Scientist: What is the target, and where does the binder sit on it?

Colleague: It is a putative gamma-glutamylcyclotransferase from Reinekea blandensis. The site spans helices and loops, with an acidic stretch beside aromatic and other nonpolar side chains. Nothing here has been made or tested, so structures and binding effects alike are predictions.

Scientist: The target sequence is: MTESTMTHVFTYGTLMDAQIMADVCQARFQSTPATLSAFRRRRVVDEPYPAITPDASETVEGLLYTDVSLDALKRLDHFEGPLYDRQIVTVIDQQGQLQTAEAYVLRPENIAQLSDELWTLDWFQEQGRSLFVNEYRGFRDR

The starting binder, a nanobody numbered sequentially rather than by an antibody scheme, is: DVQLQASGGGSVQAGGSLRLSCVASQNIDNFFNMGWYRQVPGSQRERVALIHGGFAFYAGSVEGRFTISRDNAKNSIYLQMNNLKPEDSAVYYCRARGSGDYWGQGTQVTVSS

Predicted complex (target, then binder):
Amino acid sequence: MTESTMTHVFTYGTLMDAQIMADVCQARFQSTPATLSAFRRRRVVDEPYPAITPDASETVEGLLYTDVSLDALKRLDHFEGPLYDRQIVTVIDQQGQLQTAEAYVLRPENIAQLSDELWTLDWFQEQGRSLFVNEYRGFRDR
Amino acid sequence: DVQLQASGGGSVQAGGSLRLSCVASQNIDNFFNMGWYRQVPGSQRERVALIHGGFAFYAGSVEGRFTISRDNAKNSIYLQMNNLKPEDSAVYYCRARGSGDYWGQGTQVTVSS
Repeated sequence: MTESTMTHVFTYGTLMDAQIMADVCQARFQSTPATLSAFRRRRVVDEPYPAITPDASETVEGLLYTDVSLDALKRLDHFEGPLYDRQIVTVIDQQGQLQTAEAYVLRPENIAQLSDELWTLDWFQEQGRSLFVNEYRGFRDR
Repeated sequence: DVQLQASGGGSVQAGGSLRLSCVASQNIDNFFNMGWYRQVPGSQRERVALIHGGFAFYAGSVEGRFTISRDNAKNSIYLQMNNLKPEDSAVYYCRARGSGDYWGQGTQVTVSS
């Protein structure tokens, strides 16, 4: 399939792990740290992964994956499913430059699935990744 | 509110097969995941199989033997259980998550040696 359109994807949860991202996309992309203002990140109830919602007082640290192919975006949309909508956002890269990207934002109808528990990269690296791998063993196309 | 109706349990000899069904009262496209859990008395429920974002995931103890599937037209998910073992005996529950967190009533699976 010829890819004529590329986009940037801002990730803030489990997809910050390069191997998880590669498993979903069946491709690898370069990434760099970035921040997304005016969103809050919290853990999804009973899950090791988070979601974000608008919140003018908070900022989310994550990774900006660059030049994500259309085929990879389709796989990401499939994986993220109806918990999220993919939306255009503006992030700030490490050079302080504004970058247009897309991010998976919690659909408003699913707000009851978002807990008040913080989701942090430190927690994910120490404990959450093992929980995710245990809960989500293998990727089988359905 | 959403109702989930689980069925298809029963008794079977080790090595046998069963197929569980779970019918939802609304369009299952609204759920970001649906799955099967099981519980033995005195233990916590454990996830057995999950459809999340169009992918299927399985507990290690059932991998290769169980298959979860969905039929959107019938608002249903299924669990095909092959090569059943006595340790698979449990009450099986379906779960769906979307705007809320919904559980079906259990269906008993009993596997004799």

With that as our first reference, does Arg97→Met improve affinity?

Colleague: No, predicted affinity drops sharply. Arg97, in the binder's CDR3, forms a salt bridge with target Glu47 and hydrogen bonds to target Gln113 and the Val45 backbone. With methionine, no reliable binding pose emerges. It is long but lacks the charge and hydrogen-bond donors, which probably explains the loss.

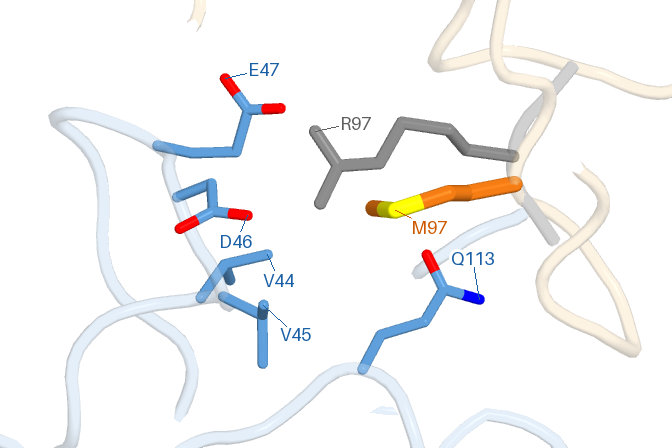
Arg97→Met near target Val45, Glu47 and Gln113, with the old side chain gray, the new one orange and target residues blue. Throughout, dashed lines are the polar contacts of just the one model drawn; the description keeps to bonds found in a majority of the models.

Scientist: Does Asn33→Asp in CDR1 leave binding unchanged?

Colleague: No, computed binding goes down a long way. Binder Asn33 hydrogen-bonds to target Glu47, whereas the variant cannot be placed with confidence. Aspartate swaps a donor for a negative charge, which plausibly repels that glutamate.

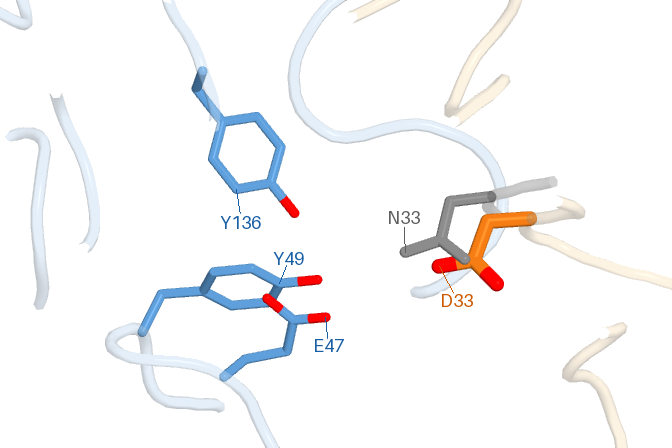
Asn33→Asp with target Glu47, Tyr49 and Tyr136.

Scientist: Does His52→Ile in CDR2 leave affinity intact?

Colleague: No, predicted affinity drops. The histidine rests against target Tyr49, Phe79 and Tyr136, and isoleucine leaves the pose uncertain. A flat, polar ring may suit this aromatic cluster better than a branched hydrocarbon.

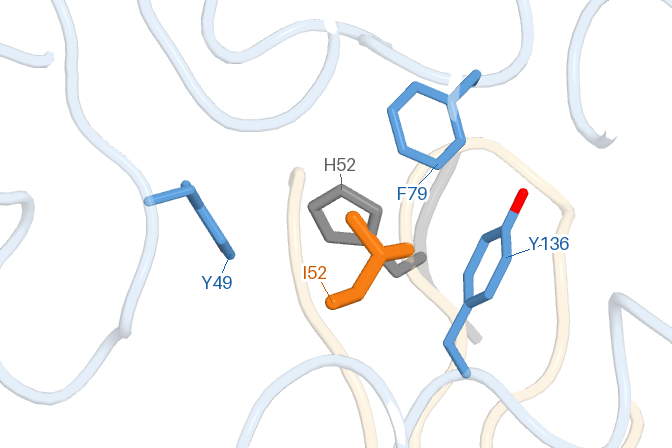
His52→Ile among target Tyr49, Phe79 and Tyr136.

Scientist: Is Phe57→Trp, also in CDR2, likely to strengthen binding?

Colleague: No, it is predicted to be about neutral. Phenylalanine lies against target Tyr136, Gly138 and Phe139. In a shifted pose, tryptophan instead meets target Phe132 and hydrogen-bonds to the Leu131 backbone. Binder Arg47 gains a hydrogen bond to the target's Asp46 backbone, but binder Leu50 and His52 leave Tyr136. Gains and losses seem to cancel, and the reference stays.

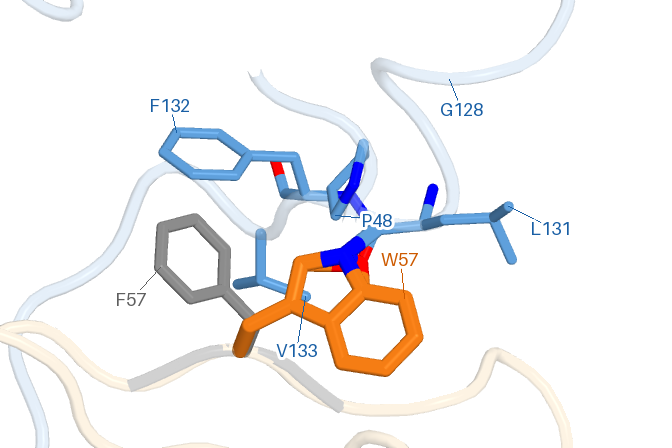
Phe57→Trp near target Leu131 and Phe132, with the old binder laid onto the new pose.

Scientist: Which direction does binding move with Gly100→Asp in CDR3?

Colleague: Upward in the prediction, so this becomes the reference. Both residues hydrogen-bond through their backbone to target Gln113, and binder Phe57 loses its contact with target Phe139, so the contacts don't explain the gain. Replacing glycine might stiffen the loop.

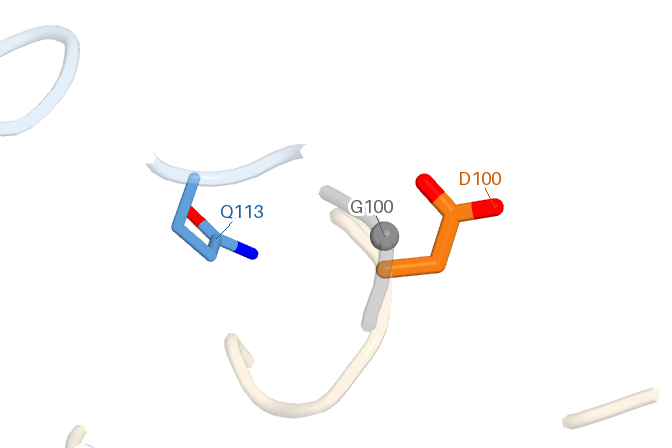
Gly100→Asp beside target Gln113.

Scientist: Are Asn30→Trp, Leu50→Trp and Asp101→Thr together harmful or helpful to the complex?

Colleague: Very harmful, by prediction. In the reference, CDR1's Asn30 only grazes target Pro82, CDR2's Leu50 has no consistent partner, and CDR3's Asp101 sits near the like-charged target Asp46. The variant has no dependable pose. The added bulk could outweigh any relief from repulsion, but no replacement can be blamed individually.

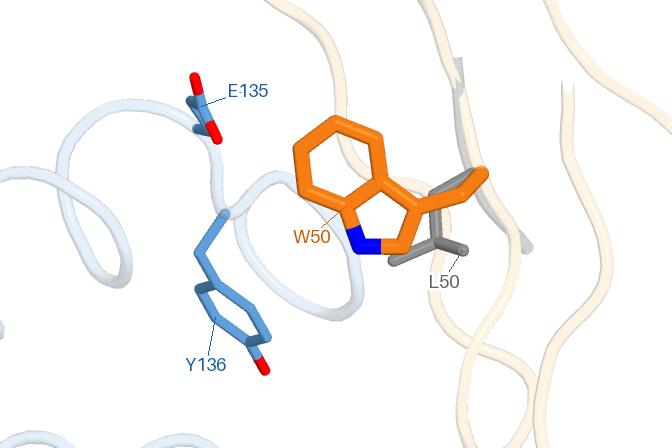
Leu50→Trp near target Glu135 and Tyr136.

Scientist: Does combining Gly54→Ser with Arg97→Phe improve affinity?

Colleague: No, predicted affinity falls steeply. Gly54, in CDR2, just brushes target His78 and Arg140, while Arg97 engages target Val45, Glu47 and Gln113. The variant finds no convincing pose. Given the methionine result, I suspect the missing arginine, though serine may contribute.

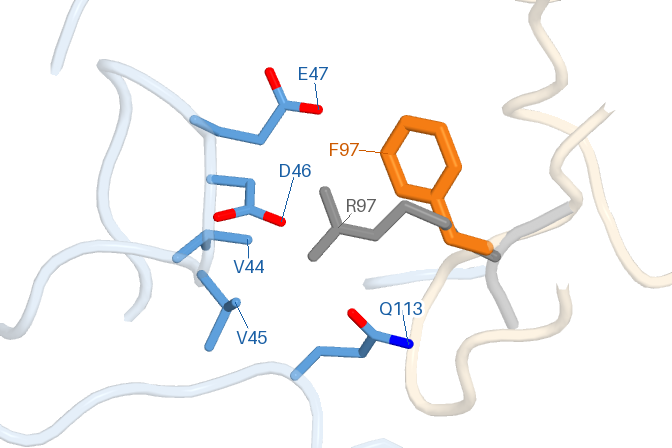
Arg97→Phe near target Val45, Glu47 and Gln113, with the variant laid onto the earlier design's pose.

Scientist: With Asp100 now in the binder, does Arg97→Met leave binding unchanged?

Colleague: No, computed binding again goes down heavily. Here the arginine packs against target Gln113 besides making its salt bridge and hydrogen bonds, and methionine once more gives no trustworthy pose. Those polar interactions seem necessary in both backgrounds.

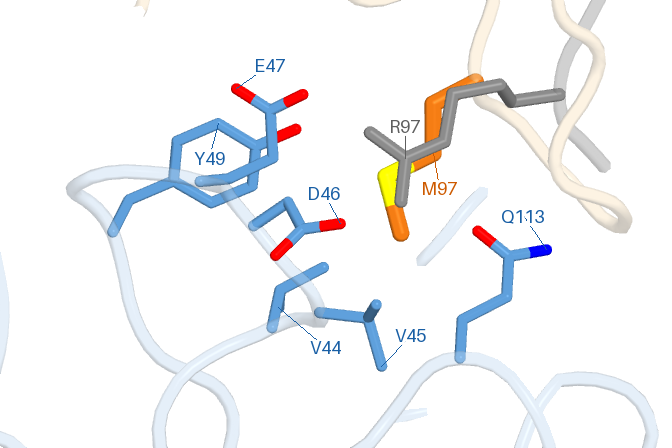
Arg97→Met beside target Val45, Asp46, Glu47 and Gln113.

Scientist: Does Asp100→Asn leave affinity intact?

Colleague: Yes, predicted affinity is essentially intact. The backbone hydrogen bond to target Gln113 persists, suggesting that aspartate's charge is not the source of its advantage over glycine. The reference keeps Asp100.

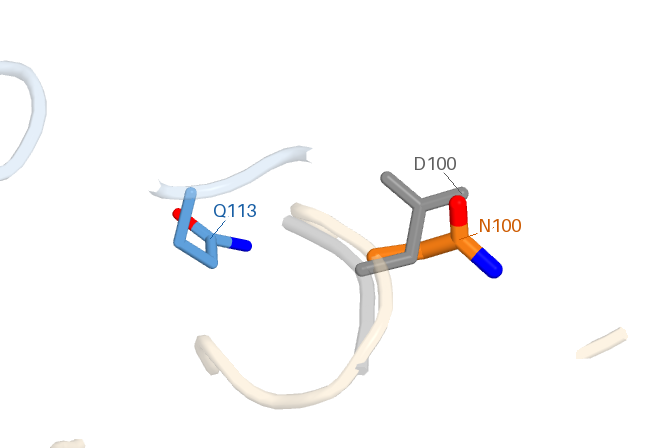
Asp100→Asn next to target Gln113.

Scientist: Are Phe32→Ile, Ala56→Tyr and Phe57→Tyr together likely to strengthen binding?

Colleague: No, they are predicted to weaken it greatly. Phe32, in CDR1, nestles against target Pro82, Leu83 and Gln113. In CDR2, Ala56 skims target Gly138, and Phe57 leans on target Glu135 and Tyr136. The variant's placement is unresolved. Either losing the ring in CDR1 or crowding CDR2 might be responsible.

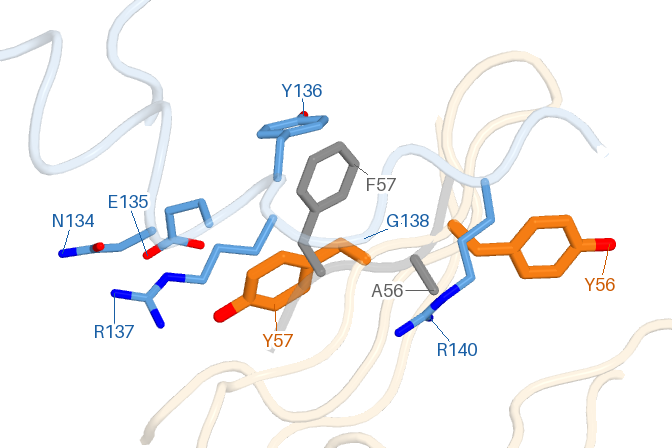
Ala56→Tyr and Phe57→Tyr near target Glu135, Tyr136 and Gly138.

Scientist: Which direction does binding move with Phe32→Trp?

Colleague: Upward, as modelled, making this the reference. Tryptophan keeps the packing on target Pro82, Leu83 and Gln113 and also reaches Val44. The larger ring probably covers more of this largely nonpolar patch.

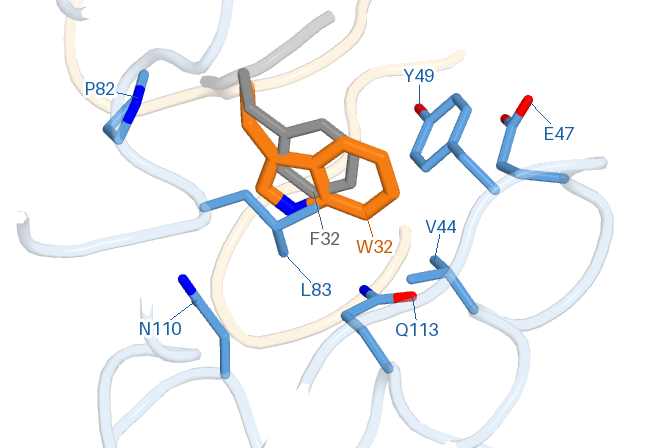
Phe32→Trp with target Val44, Pro82, Leu83 and Gln113.

Scientist: Is Phe31→Met with Asp100→Gln harmful or helpful?

Colleague: Helpful in the prediction, and both carry into the new reference. Either residue at CDR1 position 31 scarcely reaches target Pro82. Asp100 now only brushes target Gln113, and glutamine lightly touches that and Ala112. Elsewhere, binder His52 gains a hydrogen bond to the target's Glu80 backbone, and the binder's Gly54 backbone gains one to target His78. The benefit may be indirect, and neither replacement can take sole credit.

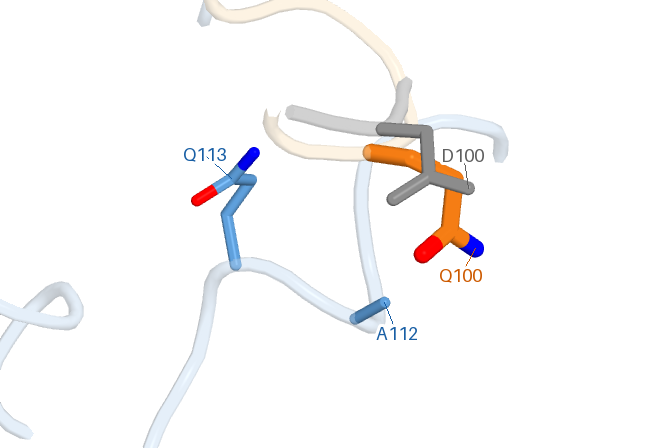
Asp100→Gln near target Ala112 and Gln113.

Scientist: Does Gly98→Ser in CDR3 improve affinity?

Colleague: No, predicted affinity drops a great deal. The glycine backbone hydrogen-bonds to target Gln113, but the pose shifts and serine hardly reaches it. Binder His52 loses its bond to target Glu80, as does binder Asp101 to Gln113. In this background, the added side chain seems to unsettle how the binder sits.

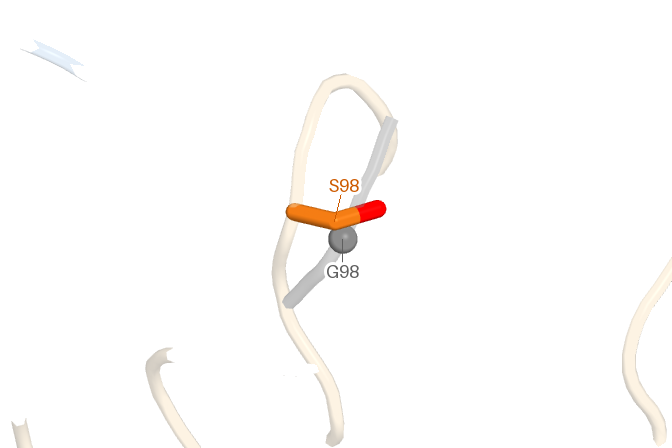
Gly98→Ser, with the old binder laid onto the new pose and no target residue close enough to draw.

Scientist: Does going back with Trp32→Phe leave binding unchanged?

Colleague: No, computed binding goes down. Both rings contact target Pro82, Leu83 and Gln113. Binder Asn33 gains a hydrogen bond to target Glu47, and binder Glu63 a salt bridge to target Arg137. However, binder Leu50 leaves target Tyr136, and binder Gly54 loses its bond to target His78. The larger ring may support those distant contacts here.

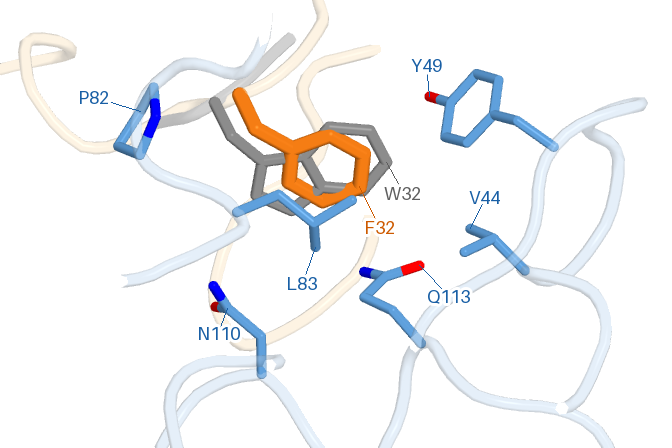
Trp32→Phe with target Pro82, Leu83 and Gln113.

Scientist: Does Trp32→Phe combined with Gln100→Asp leave affinity intact?

Colleague: No, predicted affinity drops. Phenylalanine keeps the same partners, aspartate makes a backbone hydrogen bond to target Gln113, and binder Asn33 again bonds to target Glu47. But those Leu50 and Gly54 contacts disappear again, along with binder Asp101's bond to Gln113. Aspartate apparently doesn't compensate for the smaller ring, so the reference holds.

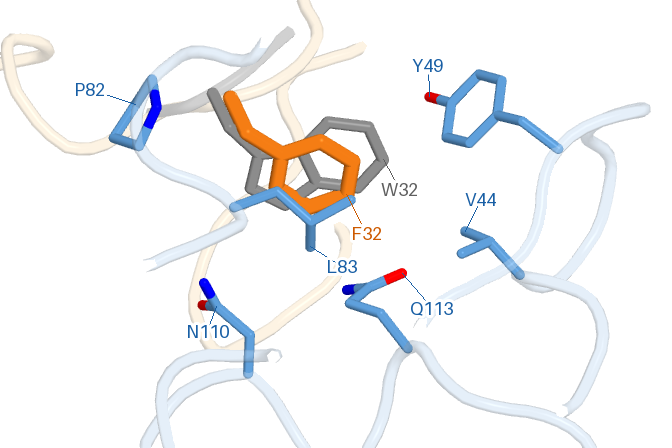
Trp32→Phe, from the variant that also has Gln100→Asp, near target Pro82, Leu83 and Gln113.

Scientist: Are Met31→Phe, Trp32→Phe and Gly98→Ser together likely to strengthen binding?

Colleague: Yes, that is the prediction, and this becomes the reference. Positions 31 and 32 keep their partners, and although the pose shifts, Ser98 retains the backbone hydrogen bond to target Gln113. Binder Asn33 gains hydrogen bonds to target Glu47 and Tyr49, and binder His52 settles against target Phe79 while releasing Glu80. Binder Gly54 and Phe55 leave target His78. Gly98→Ser and Trp32→Phe each hurt alone, so their effects appear to depend on the surrounding residues. Met31→Phe is never isolated, so the gain belongs to the combination.

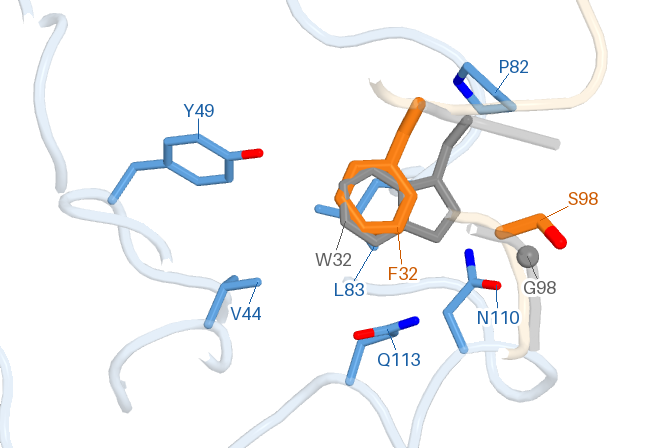
Trp32→Phe and Gly98→Ser with target Tyr49, Pro82, Leu83 and Gln113.

Scientist: Which direction does binding move with Gly54→Ser alone?

Colleague: Downward, as computed. Binder Gly54 now makes a backbone-to-backbone hydrogen bond with target Phe139, whereas serine loses it and only skims target His78 and Arg142. Glycine's small size or backbone freedom probably permits that close approach.

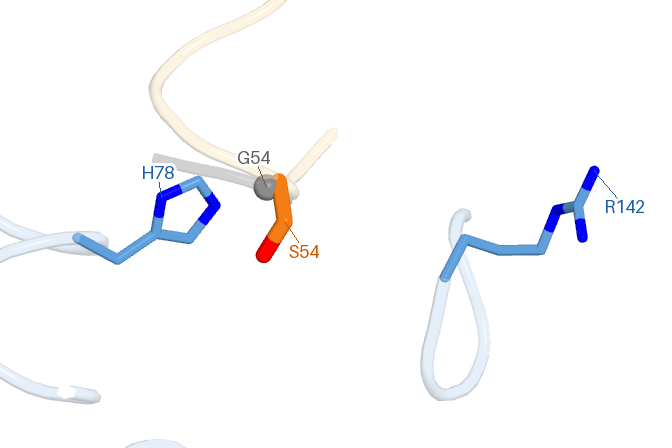
Gly54→Ser near target His78 and Arg142.

Scientist: Which design comes out best overall?

Colleague: The one produced by Met31→Phe, Trp32→Phe and Gly98→Ser. It has a confidently modelled interface and is predicted to bind far better than the start, though it differs only by Gly98→Ser and Gly100→Gln.

Its sequence is: DVQLQASGGGSVQAGGSLRLSCVASQNIDNFFNMGWYRQVPGSQRERVALIHGGFAFYAGSVEGRFTISRDNAKNSIYLQMNNLKPEDSAVYYCRARSSQDYWGQGTQVTVSS

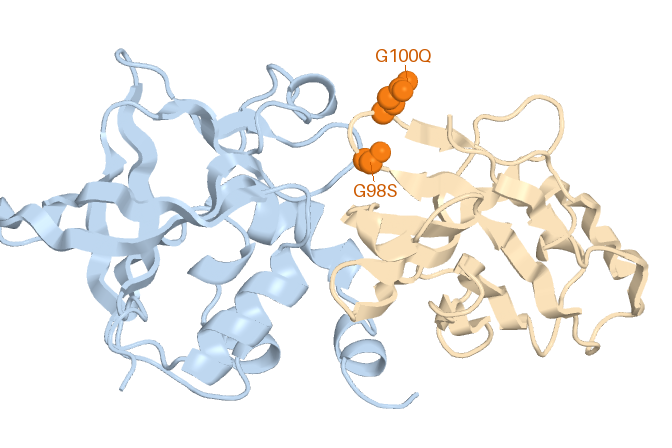
The whole final complex, with the target pale blue, the binder pale orange and the side chains of Gly98→Ser and Gly100→Gln as orange spheres.

Scientist: What does this target want from a binder?

Colleague: The predictions favor positive charges and hydrogen-bond donors facing its acidic loop. Binder Arg97 has the strongest support, pairing with target Glu47 and bonding to Val45 and Gln113. Binder Asn33 bonds to target Glu47 and Tyr49. Binder Arg95 and framework Arg47 form salt bridges with target Asp46 and Glu47, respectively, though neither is varied here.

They also favor rings on the nonpolar patches: binder Phe32, or tryptophan in some backgrounds, on target Pro82 and Leu83, and binder His52 on target Tyr49 and Phe79. In the best design, binder Phe55 covers target Val24, Phe79 and Phe139, and binder Phe57 meets target Phe132.

Backbone contacts favor glycine at binder position 54 and a CDR3 whose positions 98 and 99 reach target Gln113 and Asn110. Position 100 accepts aspartate, asparagine or glutamine. The predictions argue against a nonpolar residue at 97, aspartate at 33, isoleucine at 52 and serine at 54, and against assuming that a replacement such as Gly98→Ser behaves alike in every background.